The starting design is a 92-residue minibinder that rests its first and third helices against a largely helical surface of its target, a HEPN domain-containing protein from Bacteroidales. All structures and binding effects described here are computed rather than measured.

Target sequence: MSMNAEDIKAVVIYRKEKAYVTLREAEDMIATEHWNLAMQRLYYACFYMASALLISAGIKAHTHNGVIGQLGLNYVSKGHLTKEEGRLYSRLLQNRITGDYNDFFDFESEDVLPLIKPVKNLLAHLDDLIKLD

Starting design: QNLKILDPGITEEEIAEQAMAAVNVALSFEDAYEAGKITKEEALSKQAKSLLEAAKRFIEKNGEKNLELFQQVLMAFSDFNLKDFEKALEAQ

Predicted complex (target, then binder):
């Protein structure tokens, strides 16, 4: 039991757009030196794009670990994403958990700035894997 | 949308979630190494031991039928050798 093809396309397009909006939010947090929020937005940008990819492929994922696990199983293990890309996603998820559950942990600029280009590259790669034919 | 239900009733997503939880623990040792708290050798040993223990718990709870999917997720994020992993499990 699944959505029809037009409903799937609409959800995928919406999630892709949300990923890029969320990346813009991360850049805004960087510009105002809100490093913990920037880190969180970088993760969610990747999460929304990965979710769009999984939905486009008919792959079910309902949790944060579900999304990354399905990426591992269906993309990283099959060579469509690199291990380095998978590990980047995993570190972003872990950083979100650390930031959300450790009230005294603060990320700094040196934690966030080096991730910007790798995250943009990952988002572009995930986007390129989405097929809506 | 169909959930892929696997025998004995576990879904593919549930397997991926369990494997990913194990990966997260294993990668925490790499973080400890990067923070200077343990050596590289200690981090690798702890990663291997944690992944082995997670696979044992998976088998005990879910049987061996879905172990391949579990292992594929583990190997997607780690350098743990699949053949060595399987041999270590069989030696238990």
């Amino acid at each position: 039991m699944s959505m029809n093809a037009e409903d799937i396309k609409a959800v995928v397009i919406y999630r892709k757009e949300k990923a890029y909006v969320t990346l813009r939010e991360a850049e805004d947090m960087i510009a105002t030196e809100h490093w913990n929020l920037a880190m969180q937005r970088l993760y969610y940008a990747c999460f929304y794009m990965a979710s769009a990819l999984l939905i486009s492929a008919g792959i079910k994922a309902h949790t944060h670990n579900g999304v990354i696990g399905q990426l591992g199983l269906n993309y990283v293990s099959k060579g469509h994403l690199t291990k380095e890309e998978g590990r980047l996603y995993s570190r972003l998820l872990q950083n979100r958990i650390t930031g959300d559950y450790n009230d005294f942990f603060d990320f700094e600029s040196e934690d966030v700035l080096p991730l910007i280009k790798p995250v943009k590259n990952l988002l572009a790669h995930l986007d390129d894997l989405i097929k809506l034919d | 949308q169909n959930l892929k239900i696997l025998d004995p009733g576990i879904t593919e997503e549930e397997i991926a979630e369990q494997a990913m939880a194990a990966v997260n623990v294993a990668l925490s040792f790499e973080d400890a190494y990067e923070a200077g708290k343990i050596t590289k050798e200690e981090a690798l040993s702890k990663q291997a031991k944690s992944l082995l223990e997670a696979a044992k718990r998976f088998i005990e709870k879910n049987g061996e039928k879905n172990l391949e999917l579990f292992q594929q997720v583990l190997m997607a994020f780690s350098d743990f050798n699949l053949k060595d992993f399987e041999k270590a499990l069989e030696a238990q």

Along binder helix 1, E13 and E17 hydrogen-bond to target H62 and T63, A16 and M20 cover target G69, and N24 hydrogen-bonds to target N65. Farther along, binder E30 and D31 form salt bridges with target R91. From helix 3, binder L69, Q72 and V73 gather around target L73, while A76 and F77 lie over target G72. The following loop reaches target K83 and R87.

## Trial 1: D31→R

D31→R is predicted to be favorable for binding. The aspartate's salt bridge with target R91 gives way to an arginine that lies against target Q94, and binder N24 gains a backbone hydrogen bond with that glutamine. Reaching Q94 appears to outweigh placing a positive charge near R91. This variant becomes the baseline.

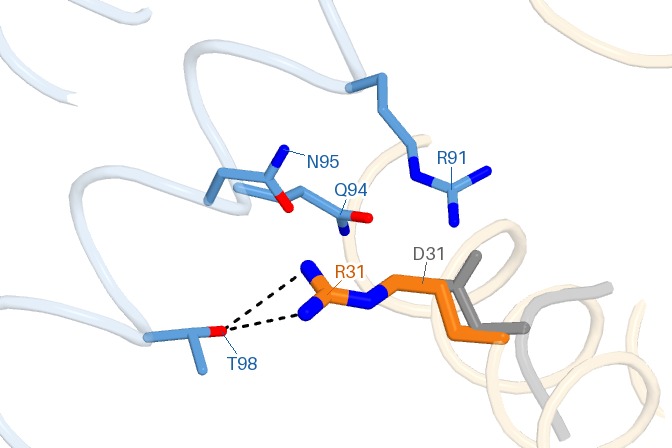
D31→R beside target R91, Q94, N95 and T98, with the old side chain in gray, the new in orange and target residues in blue. These views use one predicted model apiece and draw its polar contacts as dashes; the text counts only contacts that most of the models share.

## Trial 2: N66→F

Relative to the baseline, N66→F reduces predicted binding. Neither side chain at this helix 3 position holds a contact with the target, yet binder L69 leaves target L73 and binder N24 loses its bond to target Q94. The effect is presumably indirect, and the edit is dropped.

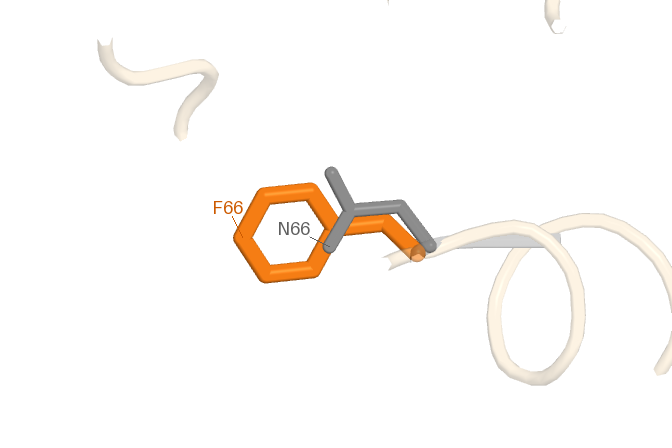
N66→F, with no target residue near enough to draw.

## Trial 3: L3→Q + R31→Y

L3→Q + R31→Y yields a binder modelled as roughly equivalent to the baseline. Binder Q3 meets target K60, where the leucine had no lasting contact. The tyrosine lies against target R91 and Q94 without the like charge, but binder N24 loses its bond to Q94. These changes may offset one another, and neither edit is kept.

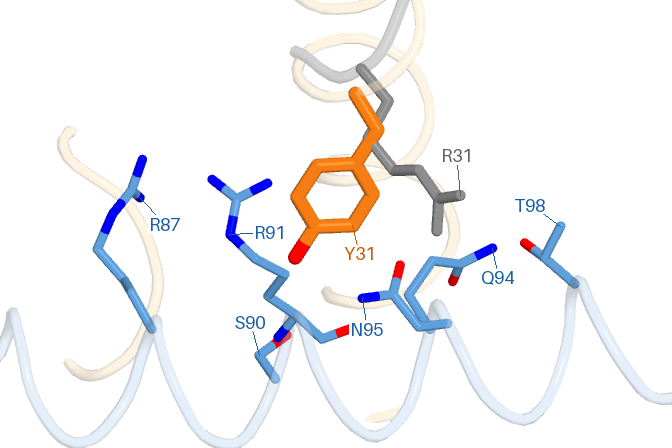
R31→Y among target R87, S90, R91, Q94, N95 and T98.

## Trial 4: A21→W + Q72→L

The computed binding call for A21→W + Q72→L is a loss. Despite its bulk, the tryptophan only grazes target N65, as the alanine did. Binder L72 keeps the contact with target L73 and adds target S77, while binder A16 parts from target Q70. Neither edit can be blamed alone, and both are discarded.

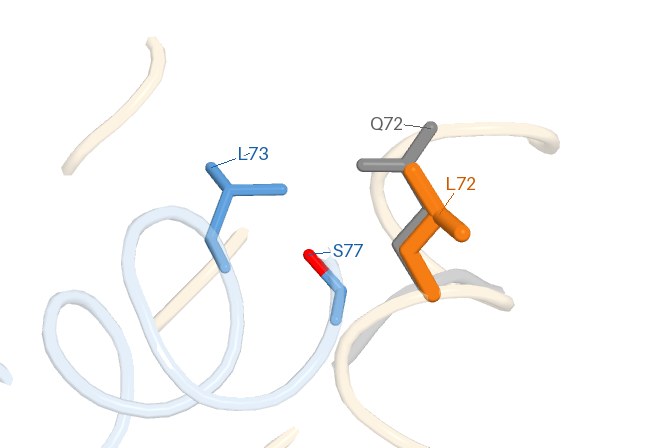
Q72→L beside target L73 and S77.

## Trial 5: V73→L + M75→K

V73→L + M75→K is flagged for a large predicted loss of affinity. The leucine reaches target G69 as well as L73, and binder position 75 loses its backbone hydrogen bond with target K83. The pose shifts: binder F77 and F80 gain contacts with target G69 and I68, but binder E12, A16 and E17 lose theirs with target L73, Q70 and G66. The baseline stands.

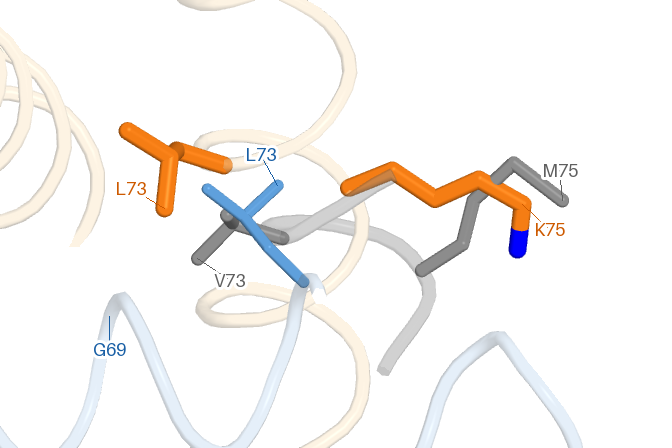
V73→L + M75→K with target G69 and L73.

## Trial 6: E30→R + R31→K

E30→R + R31→K is predicted to be strongly unfavorable for binding. In the baseline, binder E30 pairs with target R87, whereas arginine there finds no steady partner. Binder K31 hydrogen-bonds to target T98 instead of resting on Q94. Replacing an acid with a base beside the target's arginines is plausibly costly, though the edits are not separated. Neither is retained.

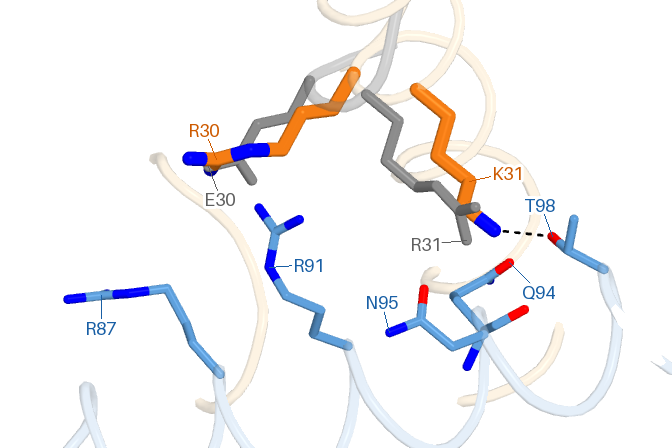
E30→R + R31→K with target R87, R91, Q94, N95 and T98.

## Trial 7: V73→L

On its own, V73→L greatly reduces modelled binding. The leucine again adds target G69 to the valine's contact with target L73, while binder E12 loses target L73 and binder E13 loses contact with target A61 and a hydrogen bond to H62. The longer side chain may wedge helix 1 away, and it could suffice to explain trial 5. Valine stays.

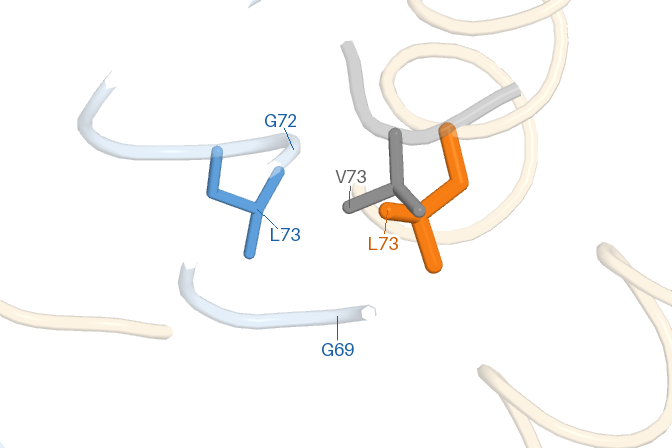
V73→L against target G69, G72 and L73.

## Trial 8: V73→K

V73→K yields a binder expected to be far looser than the baseline. The variant cannot be placed reliably, so its contacts are unknown. A long, charged side chain probably fits poorly where valine meets the nonpolar target L73, and the edit is rejected.

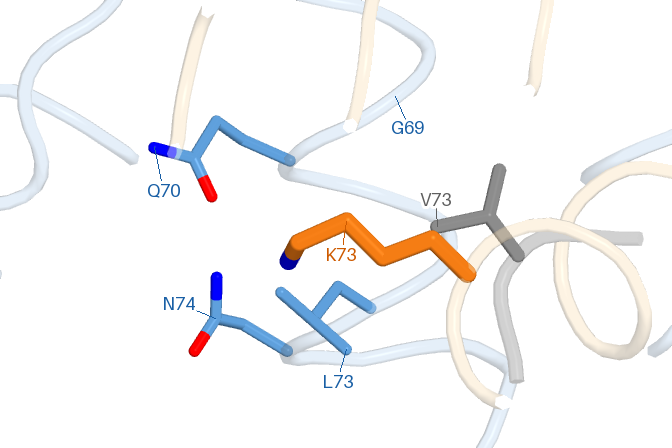
V73→K laid onto the baseline's pose, near target G69, Q70, L73 and N74.

## Trial 9: E13→W + F77→Q

The computed call for E13→W + F77→Q is a large loss of binding, with no dependable pose. In the baseline, binder E13 lies along the target's K60–H62 loop and hydrogen-bonds to H62, while binder F77 covers target I68, G72 and G86. Losing either the polar anchor or the aromatic cover could be responsible. Both original residues remain.

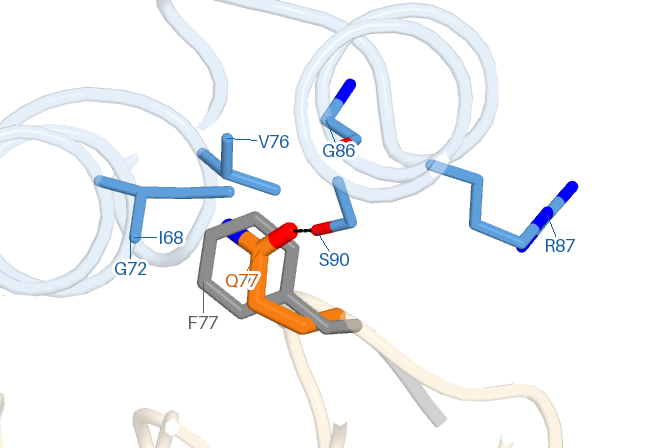
F77→Q with target I68, G72, V76, G86, R87 and S90.

## Trial 10: N24→L

N24→L is flagged for a predicted gain in affinity. The asparagine's hydrogen bonds with target N65 and Q94 are exchanged for packing against target L93. Binder E12 also gains a hydrogen bond to target N74, and binder R31 settles against target R91. A nonpolar partner for L93 seems worth more than the polar contacts surrendered. The edit joins D31→R in the baseline.

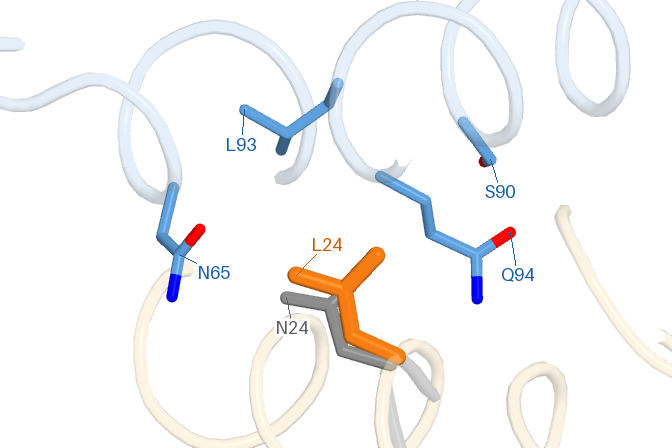
N24→L among target N65, S90, L93 and Q94.

## Trial 11: E34→F + M75→W

Compared with the new baseline, E34→F + M75→W weakens predicted binding. Phenylalanine removes binder E34's salt bridge with target R91 and supplies no lasting contact, while tryptophan preserves the backbone bond with target K83. Binder R31 trades target R91 for T98, and binder D79 loses its salt bridge with K83. Lost charge pairing may explain the result, and neither edit is kept.

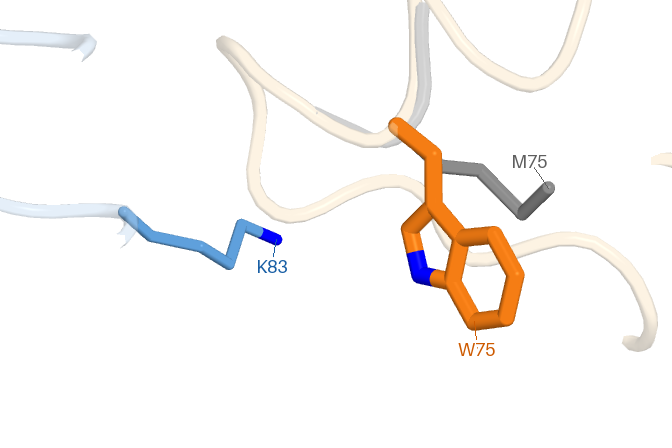
M75→W beside target K83.

## Trial 12: V73→L

Applied to the baseline that now carries L24, V73→L yields a binder modelled as looser. The leucine touches target G69 and G72 in addition to L73, and binder L24 gains contact with target Q94. However, binder E12 loses target L73 and N74, and binder M20 loses target N65. Extra bulk again appears to disturb helix 1, so valine is retained.

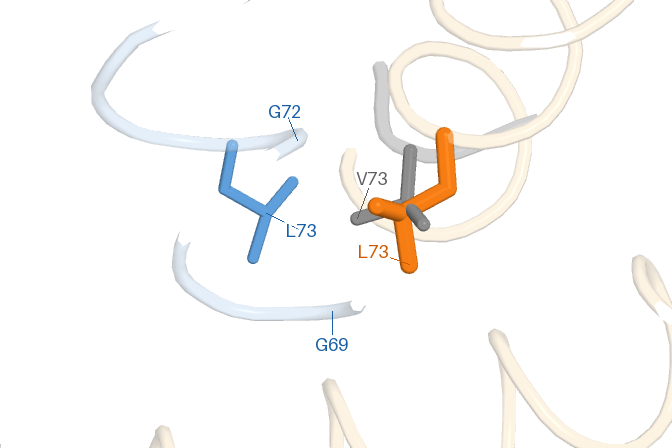
V73→L with target G69, G72 and L73.

## Trial 13: M75→E + S78→G

M75→E + S78→G is computed to be favorable for binding. Binder E75 keeps the backbone hydrogen bond with target K83, whereas G78 gives up the serine's and only brushes target K83 and R87. The contacts do not explain the gain, though glutamate may suit this basic patch and glycine may ease the turn out of helix 3. Both edits enter the baseline.

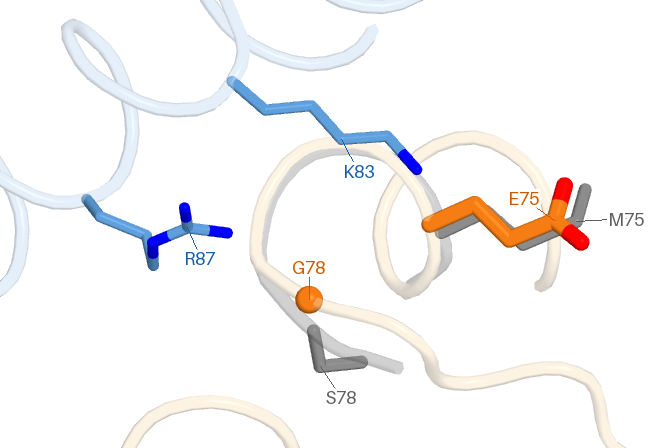
M75→E + S78→G near target K83 and R87.

## Trial 14: I59→N

I59→N does essentially nothing to predicted binding. The position lies on binder helix 2, and neither residue engages the target, which probably explains why the change in polarity is tolerated. The baseline is unchanged.

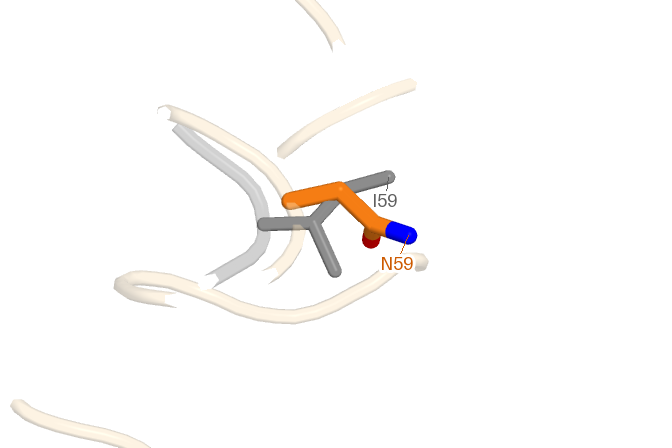
I59→N, with no target residue within drawing range.

## Trial 15: N66→F

On the current baseline, N66→F yields a binder of about the same expected affinity. Position 66 still makes no steady contact with the target, although binder E12 loses its hydrogen bond to target N74. The contrast with trial 2 suggests that the effect depends on the surrounding sequence. The edit is not carried forward.

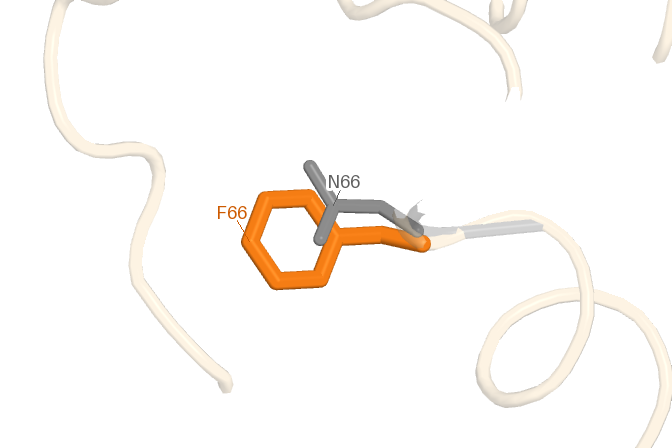
N66→F, with no target residue close enough to appear.

## Trial 16: K65→I + D79→I

The predicted binding call for K65→I + D79→I is a loss. Binder position 65 has no steady target contact either way, position 79 moves from grazing target K83 to grazing R87, and binder L24 gains a backbone bond with target Q94. These contacts offer little explanation, though removing an acid near the basic patch may contribute. Both edits are dropped.

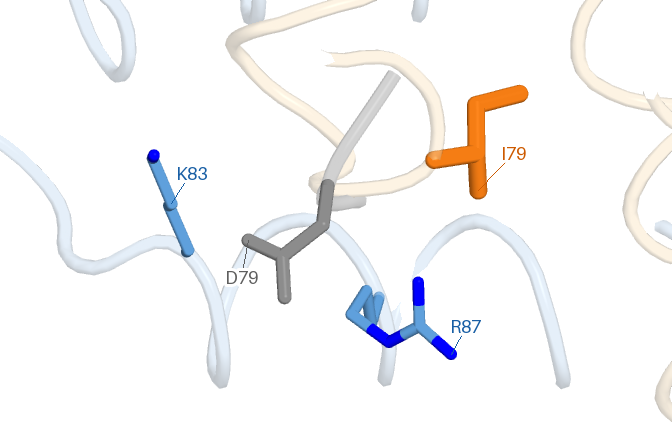
D79→I near target K83 and R87.

## The resulting design

The best design comes from trial 13 and carries N24→L + D31→R + M75→E + S78→G. It is predicted to bind far better than the starting design, with a confidently modelled interface.

Final design: QNLKILDPGITEEEIAEQAMAAVLVALSFERAYEAGKITKEEALSKQAKSLLEAAKRFIEKNGEKNLELFQQVLEAFGDFNLKDFEKALEAQ

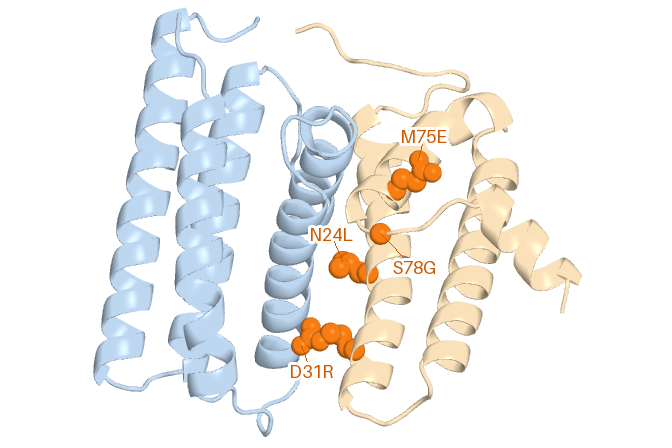
The final complex, with the target in pale blue, the binder in pale orange and the side chains changed from the start as orange spheres.

At the center of the site, the predictions favor closely fitted nonpolar side chains. Target G69 and G72 leave a flat surface beside I68 and L73, and binder A16, M20, L69, V73, A76 and F77 cover this region. Binder position 73 does best with compact valine, since leucine and lysine both lower predicted binding. Binder position 24 favors leucine over asparagine, facing target L93.

Around this core, the favored design is polar. Binder E12, E13 and E17 hydrogen-bond to target N74, H62 and T63, arginine at binder position 31 reaches target Q94 and N95, and binder E34 pairs with target R91. Near target K83, binder E75 and G78 are favored as a pair. The predictions argue against added bulk at binder position 73 and, less certainly because those edits came in pairs, against replacing binder E13 or F77 or removing binder E30, E34 or D79 from beside the target's basic residues.